# Nanobody variants against Klebsiella HxsD

The target was the His-Xaa-Ser system protein HxsD from Klebsiella: MKKTEEFDRWERAVVFPFIRQRFEYASSACLIYHMIEQYEDIYTYLIDGEEIIKIEISRVDGGITIDNVKSVLEYMKETKKRNFQEYLKELLELSNRDDCQL

Starting nanobody, numbered sequentially along the chain: QVQLQESGGGLVQPGGSLRLSCAASGFTGYPLNMSWVRQAPGEGREWVSSIDGFSDSTYYDDSVKGRFTIARDNVKNTLYLLMDSLKSDDTAVYYCTTSISDPRSRIFLLVWGQGTQVTVSS

Structure prediction before any mutation:
């Protein structure tokens, strides 16, 4: 079982430096989705309550890439699932939480 | 607290079938992704299959395509892995895992079950 505290340490040691390098002026990054695929883990982040990015981490060589930068509005239009739209709206209302600060 | 409990493993002959179940309890947020991962003795963990919690799209490792089927019962909060045409290489402990988010409680969790043993041997 992966503990929340361990995930937090990993995120701040591995993911946040990569985000800060790419998005120099960003102040927050909130994880909103995680997908496990054949050769990679895909983490979707909400940046400053305004943009959605996907961070892909290879399980083969550990490489990290950022892809699919979109506005929140563009991202919401790509889903027809009402419960996901409601989830995103709730997350946006709470996006300035301490656990998301870069 | 969300907990995952796998069941349905056992000993089966090659070519046989099994259905694994993963019951989720303590559910308090949005289930984002549900997956099956397996680990053979002395090996690393290998991703098997995933179902996207919002789109219901399903994904499979190439080694199990056409033999395994992932399914979810939202009424019972249970994830299934239907395994057909089992081979000795499928012998492993099978784990289910999910990502849970609850914006109101400011929680994002990765949850793993304890695993269920599948053994395929003649």
């Amino acid at each position: 079982m992966k503990k929340t505290e361990e995930f937090d340490r990993w995120e701040r040691a591995v993911v946040f430096p990569f985000i800060r390098q790419r998005f120099e002026y960003a102040s927050s990054a909130c994880l909103i989705y995680h997908m496990i695929e054949q050769y990679e883990d895909i983490y979707t982040y909400l940046i400053d309550g305004e943009e959605i990015i996907k961070i892909e981490i290879s399980r083969v060589d550990g490489g990290i890439t950022i892809d699919n930068v979109k506005s929140v509005l563009e991202y919401m239009k790509e889903t027809k699932k009402r419960n996901f739209q409601e989830y995103l709206k709730e997350l946006l209302e709470l996006s300035n939480r301490d656990d998301c600060q870069l | 607290q969300v907990q995952l409990q796998e069941s349905g493993g056992g000993l089966v002959q090659p070519g046989g079938s099994l259905r694994l179940s993963c019951a989720a309890s303590g559910f308090t947020g949005y289930p984002l992704n549900m997956s099956w991962v397996r680990q053979a003795p002395g090996e690393g963990r290998e991703w098997v299959s995933s179902i996207d919690g919002f789109s219901d799209s399903t994904y499979y490792d190439d080694s199990v395509k056409g033999r395994f089927t992932i399914a979810r019962d939202n009424v019972k909060n249970t994830l299934y892995l239907l395994m057909d045409s089992l081979k000795s290489d499928d012998t492993a402990v099978y784990y289910c895992t999910t990502s849970i988010s609850d914006p109101r409680s400011r929680i994002f969790l990765l949850v793993w079950g304890q695993g269920t043993q599948v053994t395929v041997s003649s």

All structures and binding effects were predicted by computation, and none was measured.

1. Mutating the nanobody from L to E at position 110, in CDR3, improved predicted binding. The leucine had rested against target K2 and H34, whereas the glutamate only grazed H34 and I36. Binder F54 gained contact with target Y87, and binder L109 left target T4. The local contacts did not explain the gain. This variant became the parent.

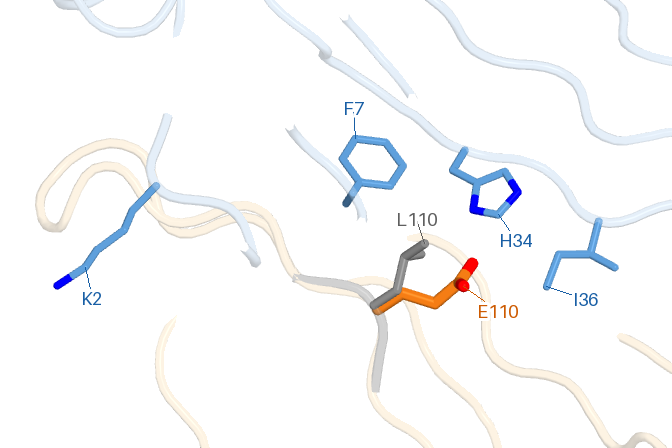
L to E at position 110, with the old side chain gray, the new one orange, and target K2, F7, H34 and I36 blue. Dashes in these pictures mark polar contacts in a single prediction; the text goes by what most predictions agree on, which may be fewer bonds.

2. Adding N to I at position 33 (CDR1) and P to V at position 103 (CDR3) loosened the parent's modelled grip. Position 33 made only glancing contacts either way. The valine kept the proline's contacts with target Y87 and E90 but traded L91 for L94. Salt bridges from binder R104 to target E90 and binder R106 to target D99 disappeared, suggesting a shifted CDR3, although neither mutation was isolated.

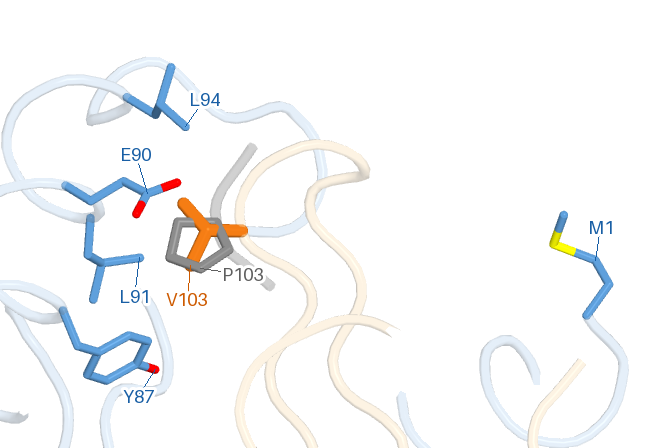
P to V at position 103, with target Y87, E90, L91 and L94.

3. The variant with L to F at position 32, in CDR1, was predicted to bind about as well as the parent. The ring kept the leucine's contacts with target Y33 and Y87 and added L31, I32 and H34, but a backbone hydrogen bond to Y33 was lost. Wider contact brought no net benefit, and the leucine stayed.

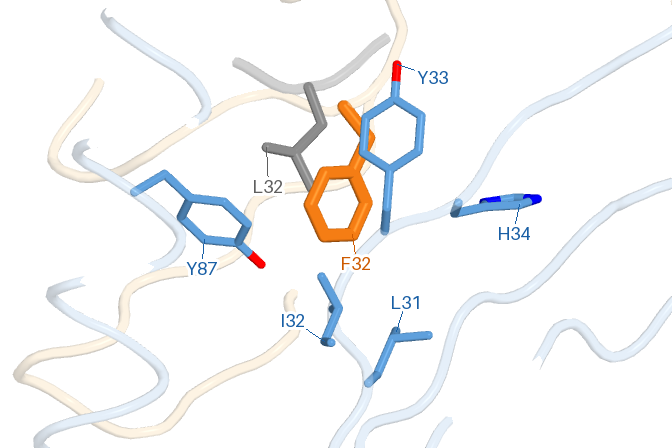
L to F at position 32, with target L31, I32, Y33, H34 and Y87.

4. The computed outcome of Y to L at position 30 (CDR1) with R to Y at position 104 (CDR3) was a large loss. In the parent, Y30 lay against target Y87 and hydrogen-bonded to E90, which also formed a salt bridge with binder R104. The variant could not be placed reliably. Removing two polar partners of the same glutamate was a plausible cause.

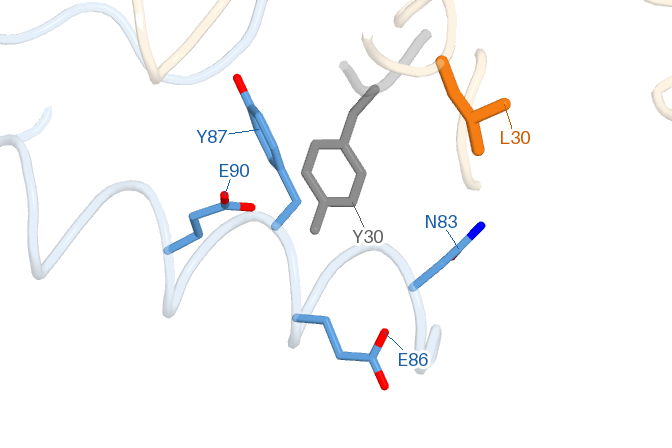
Y to L at position 30, with target N83, E86, Y87 and E90.

5. With L to Y at position 32, predicted binding worsened. The tyrosine touched the same target residues as the phenylalanine had, kept the backbone hydrogen bond to Y33, and added hydrogen bonds to Y87 and the I32 backbone. However, binder R106 lost its salt bridge to target D99. Since phenylalanine was tolerated, accommodating the hydroxyl may have cost more than its bonds returned.

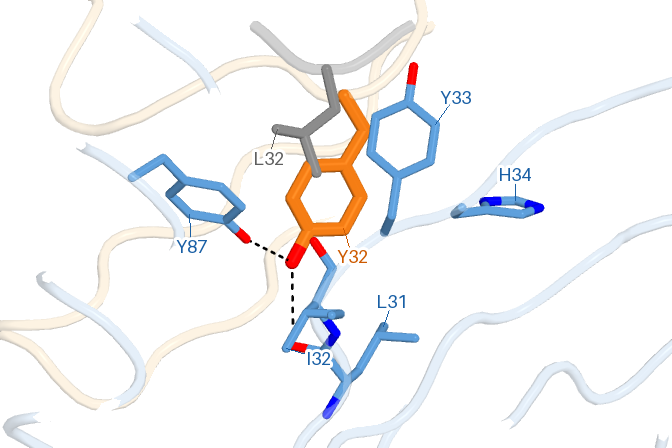
L to Y at position 32, with target L31, I32, Y33, H34 and Y87.

6. Introducing F to I at position 108, in CDR3, weakened the parent's predicted hold. The phenylalanine had contacted target L31 and H34 while its backbone hydrogen-bonded to that of K2. Isoleucine kept only L31. Among other shifts, the hydrogen bond from binder S99 to target H34 disappeared. A shorter, branched side chain probably filled this site less well than a flat ring.

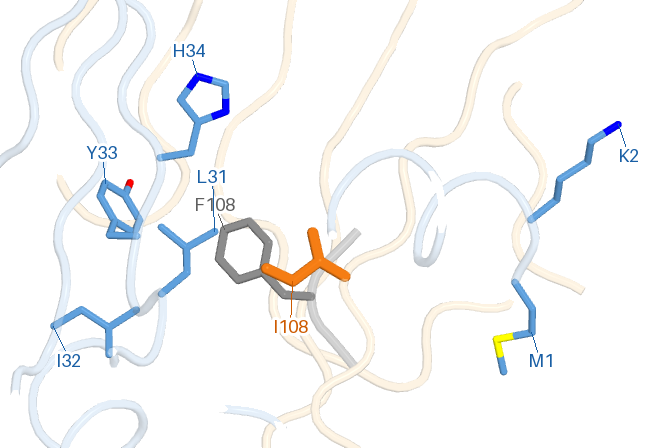
F to I at position 108, with target M1, K2, L31 and H34.

7. The variant combining S to I at position 55 (CDR2) and F to R at position 108 was modelled as a far poorer binder, with no dependable pose. The serine had only brushed target K81, whereas the phenylalanine had sat against L31 and H34. A charge in place of that ring seemed the likelier cause, but the two effects were not separated.

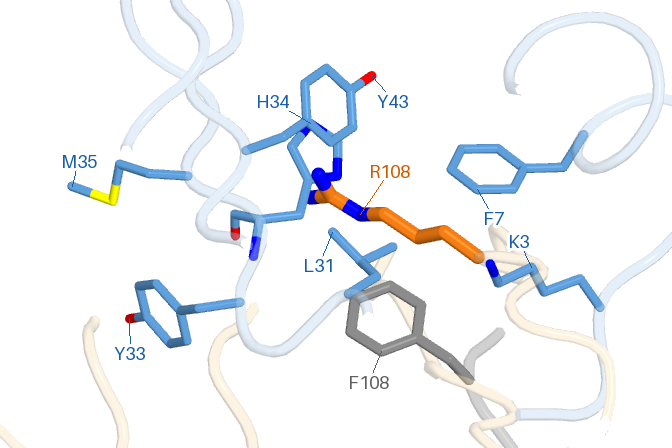
F to R at position 108, laid onto the parent's pose, with target K3, F7, L31 and H34.

8. The predicted result of Y to F at position 30 was a loss of binding. Without the hydroxyl, the hydrogen bond to target E90 was gone, and the ring moved from Y87 and E90 to N83. Binder L32 also lost its backbone bond to target Y33. The hydroxyl appeared to anchor the ring on the target helix, and new contacts elsewhere did not compensate.

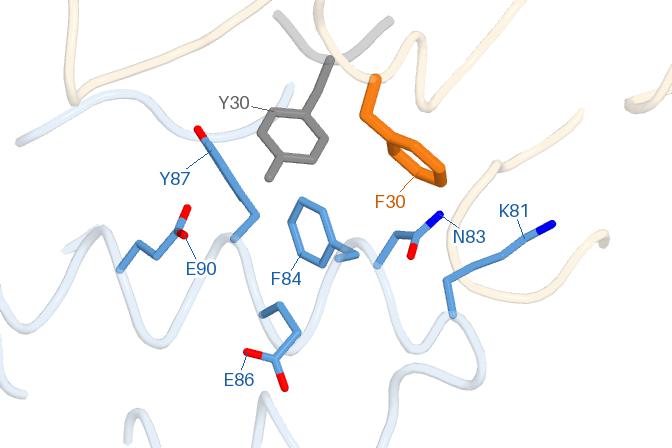
Y to F at position 30, with target N83, Y87 and E90.

9. Changing F to R at position 54, in CDR2, reduced predicted binding. The phenylalanine had nestled among target Y33, N83, F84 and Y87, and the arginine variant gave no trustworthy pose. This largely aromatic patch probably suited a nonpolar ring better than a flexible, charged side chain.

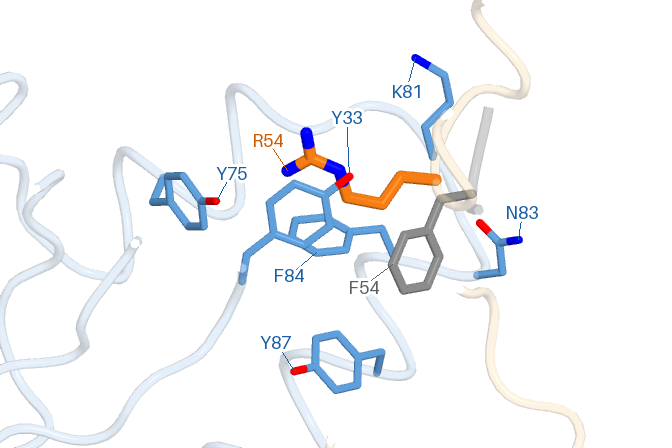
F to R at position 54, laid onto the parent's pose, with target Y33, N83, F84 and Y87.

10. Putting F to E at position 108 into the parent loosened its computed grip. The variant's placement was too uncertain to assign contacts. Glutamate presumably could not replace the ring against target L31 and H34, as a carboxylate is costly to shield from water.

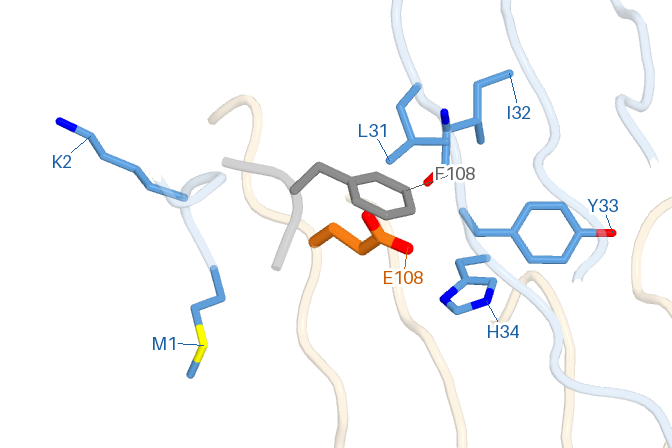
F to E at position 108, with target M1, K2, L31 and H34.

11. The variant with Y to K at position 30 and P to R at position 103 was predicted to be a much weaker binder. Both original residues had leaned on target Y87 and E90, and the proline also on L91. No reliable pose emerged. Although E90 is acidic, two added positive charges apparently could not substitute for that close fit.

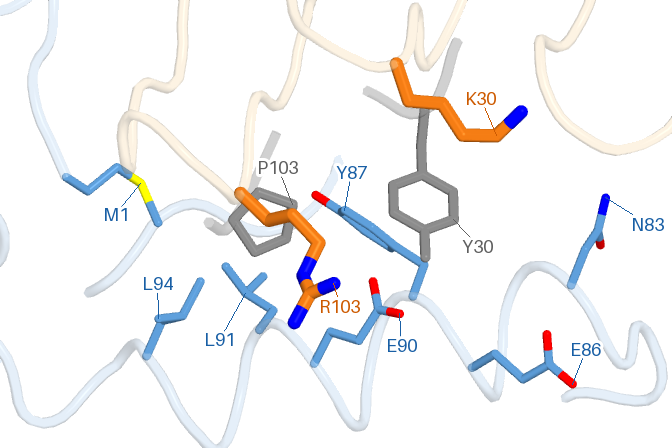
Y to K at position 30 and P to R at position 103, with target E86, Y87, E90 and L91.

12. The modelled effect of P to R at position 103 alone was a large loss, again without a dependable pose. This mutation was therefore damaging even with binder Y30 intact. Proline is compact and restricts the backbone, so a long, charged replacement may have disturbed both the loop's shape and its fit against target Y87, E90 and L91.

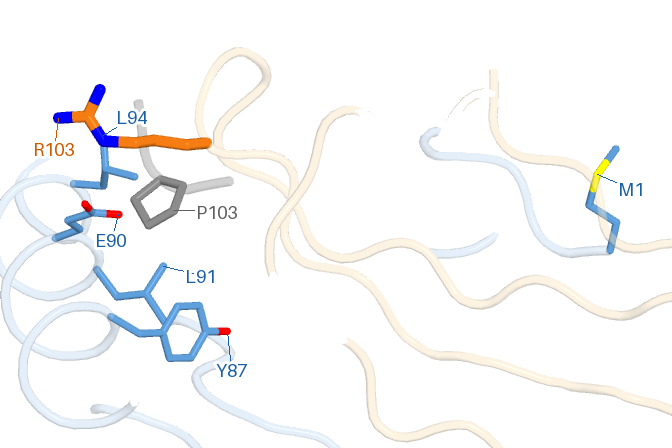
P to R at position 103, with target Y87, E90, L91 and L94.

13. With P to F at position 103 and R to K at position 106, both in CDR3, predicted binding declined. The phenylalanine kept target L91 but left Y87 and E90 for C30, L94 and C100. The lysine still touched target D99 but lacked the arginine's salt bridge to it and its backbone bond to K2. Either mutation could have been responsible.

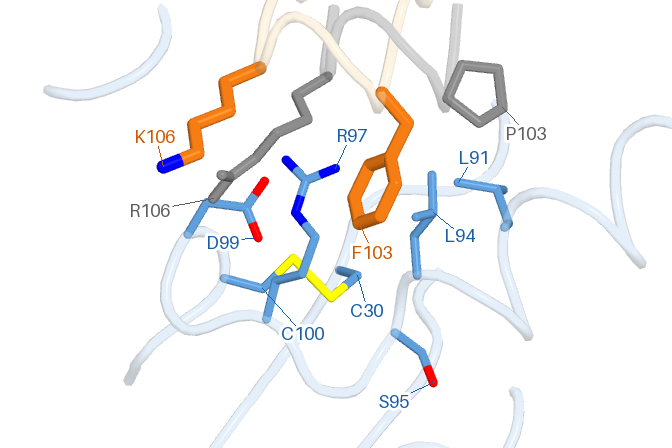
P to F at position 103 and R to K at position 106, with target C30, L91, L94, D99 and C100.

14. Adding P to Y at position 103 and R to L at position 106 weakened the parent's expected hold. The tyrosine kept target Y87 and E90 but lost L91. The leucine settled against target L91 and L94, escaping the like charge of R97 but giving up the bonds to K2 and D99. Contacts in CDR1 and CDR2 shifted too, so no single cause stood out.

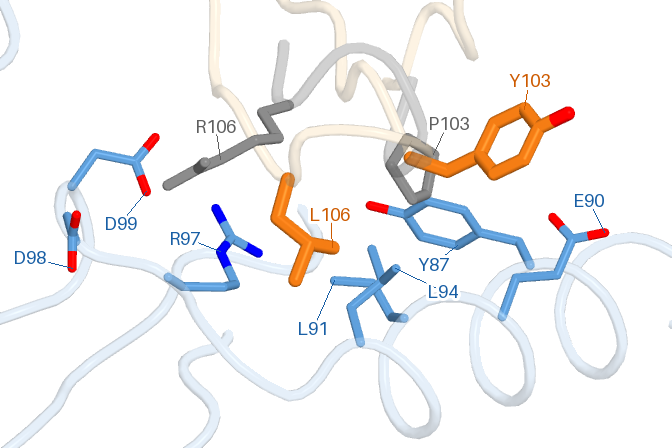
P to Y at position 103 and R to L at position 106, with target Y87, E90, L91, L94, R97 and D99.

15. The variant with P to I at position 31 (CDR1) and S to T at position 55 was predicted to be a far better binder and became the parent. Before and after, position 31 had no stable target contact and position 55 only skimmed target K81, so direct contacts did not explain the gain. Binder W47, S50 and Y59 picked up target R59, I36 and E37 respectively, while other contacts lapsed, including the backbone bond from binder L32 to target Y33. Altered loop conformations may have reseated the nanobody.

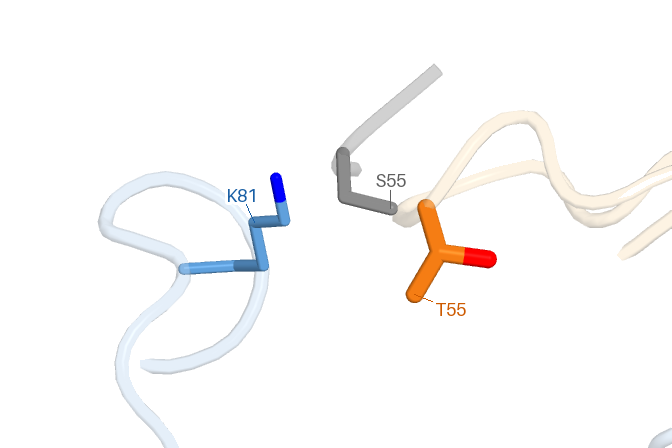
S to T at position 55, with target K81.

16. The computed outcome of N to S at position 33 with F to Y at position 108 was an improvement, and both mutations were kept. The serine preserved the hydrogen bond to the target H34 backbone but no longer pressed on I36, whose backbone gained a bond from binder S50. The tyrosine retained target M1, L31 and the K2 backbone bond, and also reached K3 and F7. Its broader contact may have helped, though neither mutation was tested alone.

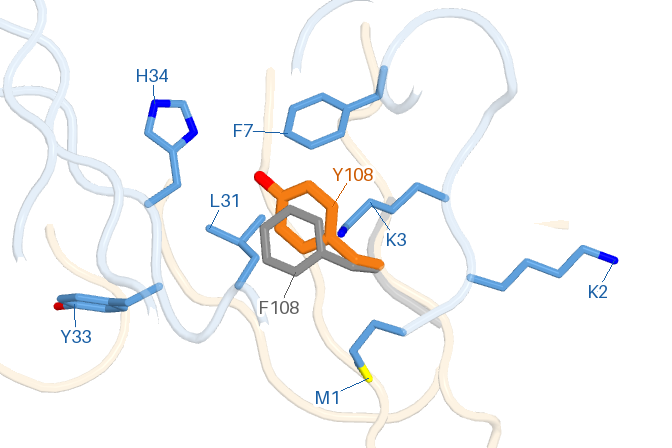
F to Y at position 108, with target M1, K2, K3, F7 and L31.

The best design carried I31, S33, T55, Y108 and E110 and was predicted to bind far better than the starting nanobody: QVQLQESGGGLVQPGGSLRLSCAASGFTGYILSMSWVRQAPGEGREWVSSIDGFTDSTYYDDSVKGRFTIARDNVKNTLYLLMDSLKSDDTAVYYCTTSISDPRSRIYLEVWGQGTQVTVSS

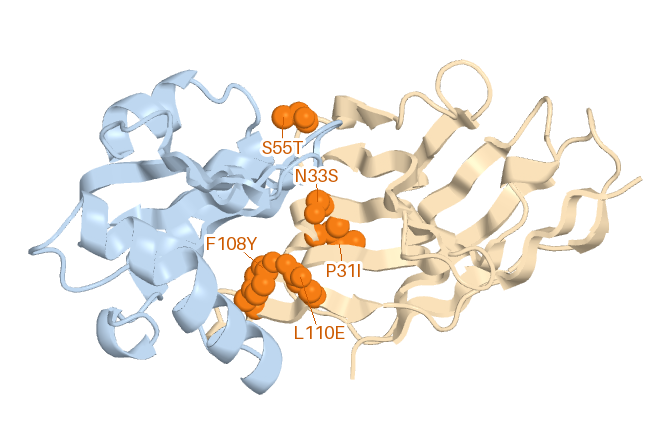
The final complex, with the target pale blue, the nanobody pale orange, and side chains that differ from the start as orange spheres.

On the target's helical face, the predictions favored close packing around Y87 and polar partners for E90. This meant a tyrosine with its hydroxyl at binder position 30, a compact proline at 103, a hydrogen bond from S101 and a salt bridge from R104. Phenylalanine at 54 suited the aromatic patch of target Y33, F84 and Y87, while position 32 accepted leucine or phenylalanine.

Along the target's strand and N-terminus, they favored an aromatic ring at binder position 108. In the best design, binder S33, S99 and E110 hydrogen-bonded to target H34, binder W47, S50 and Y59 covered target M35 to Q38, and binder R106 paired its backbone with target K2. Binder I31 and T55 were favored as a pair despite making little contact.

The predictions argued against arginine at binder positions 54 and 103, isoleucine or a charged residue at 108, phenylalanine at 30 and tyrosine at 32. Replacing R104 or R106 also fared poorly, though it was only tried alongside other mutations.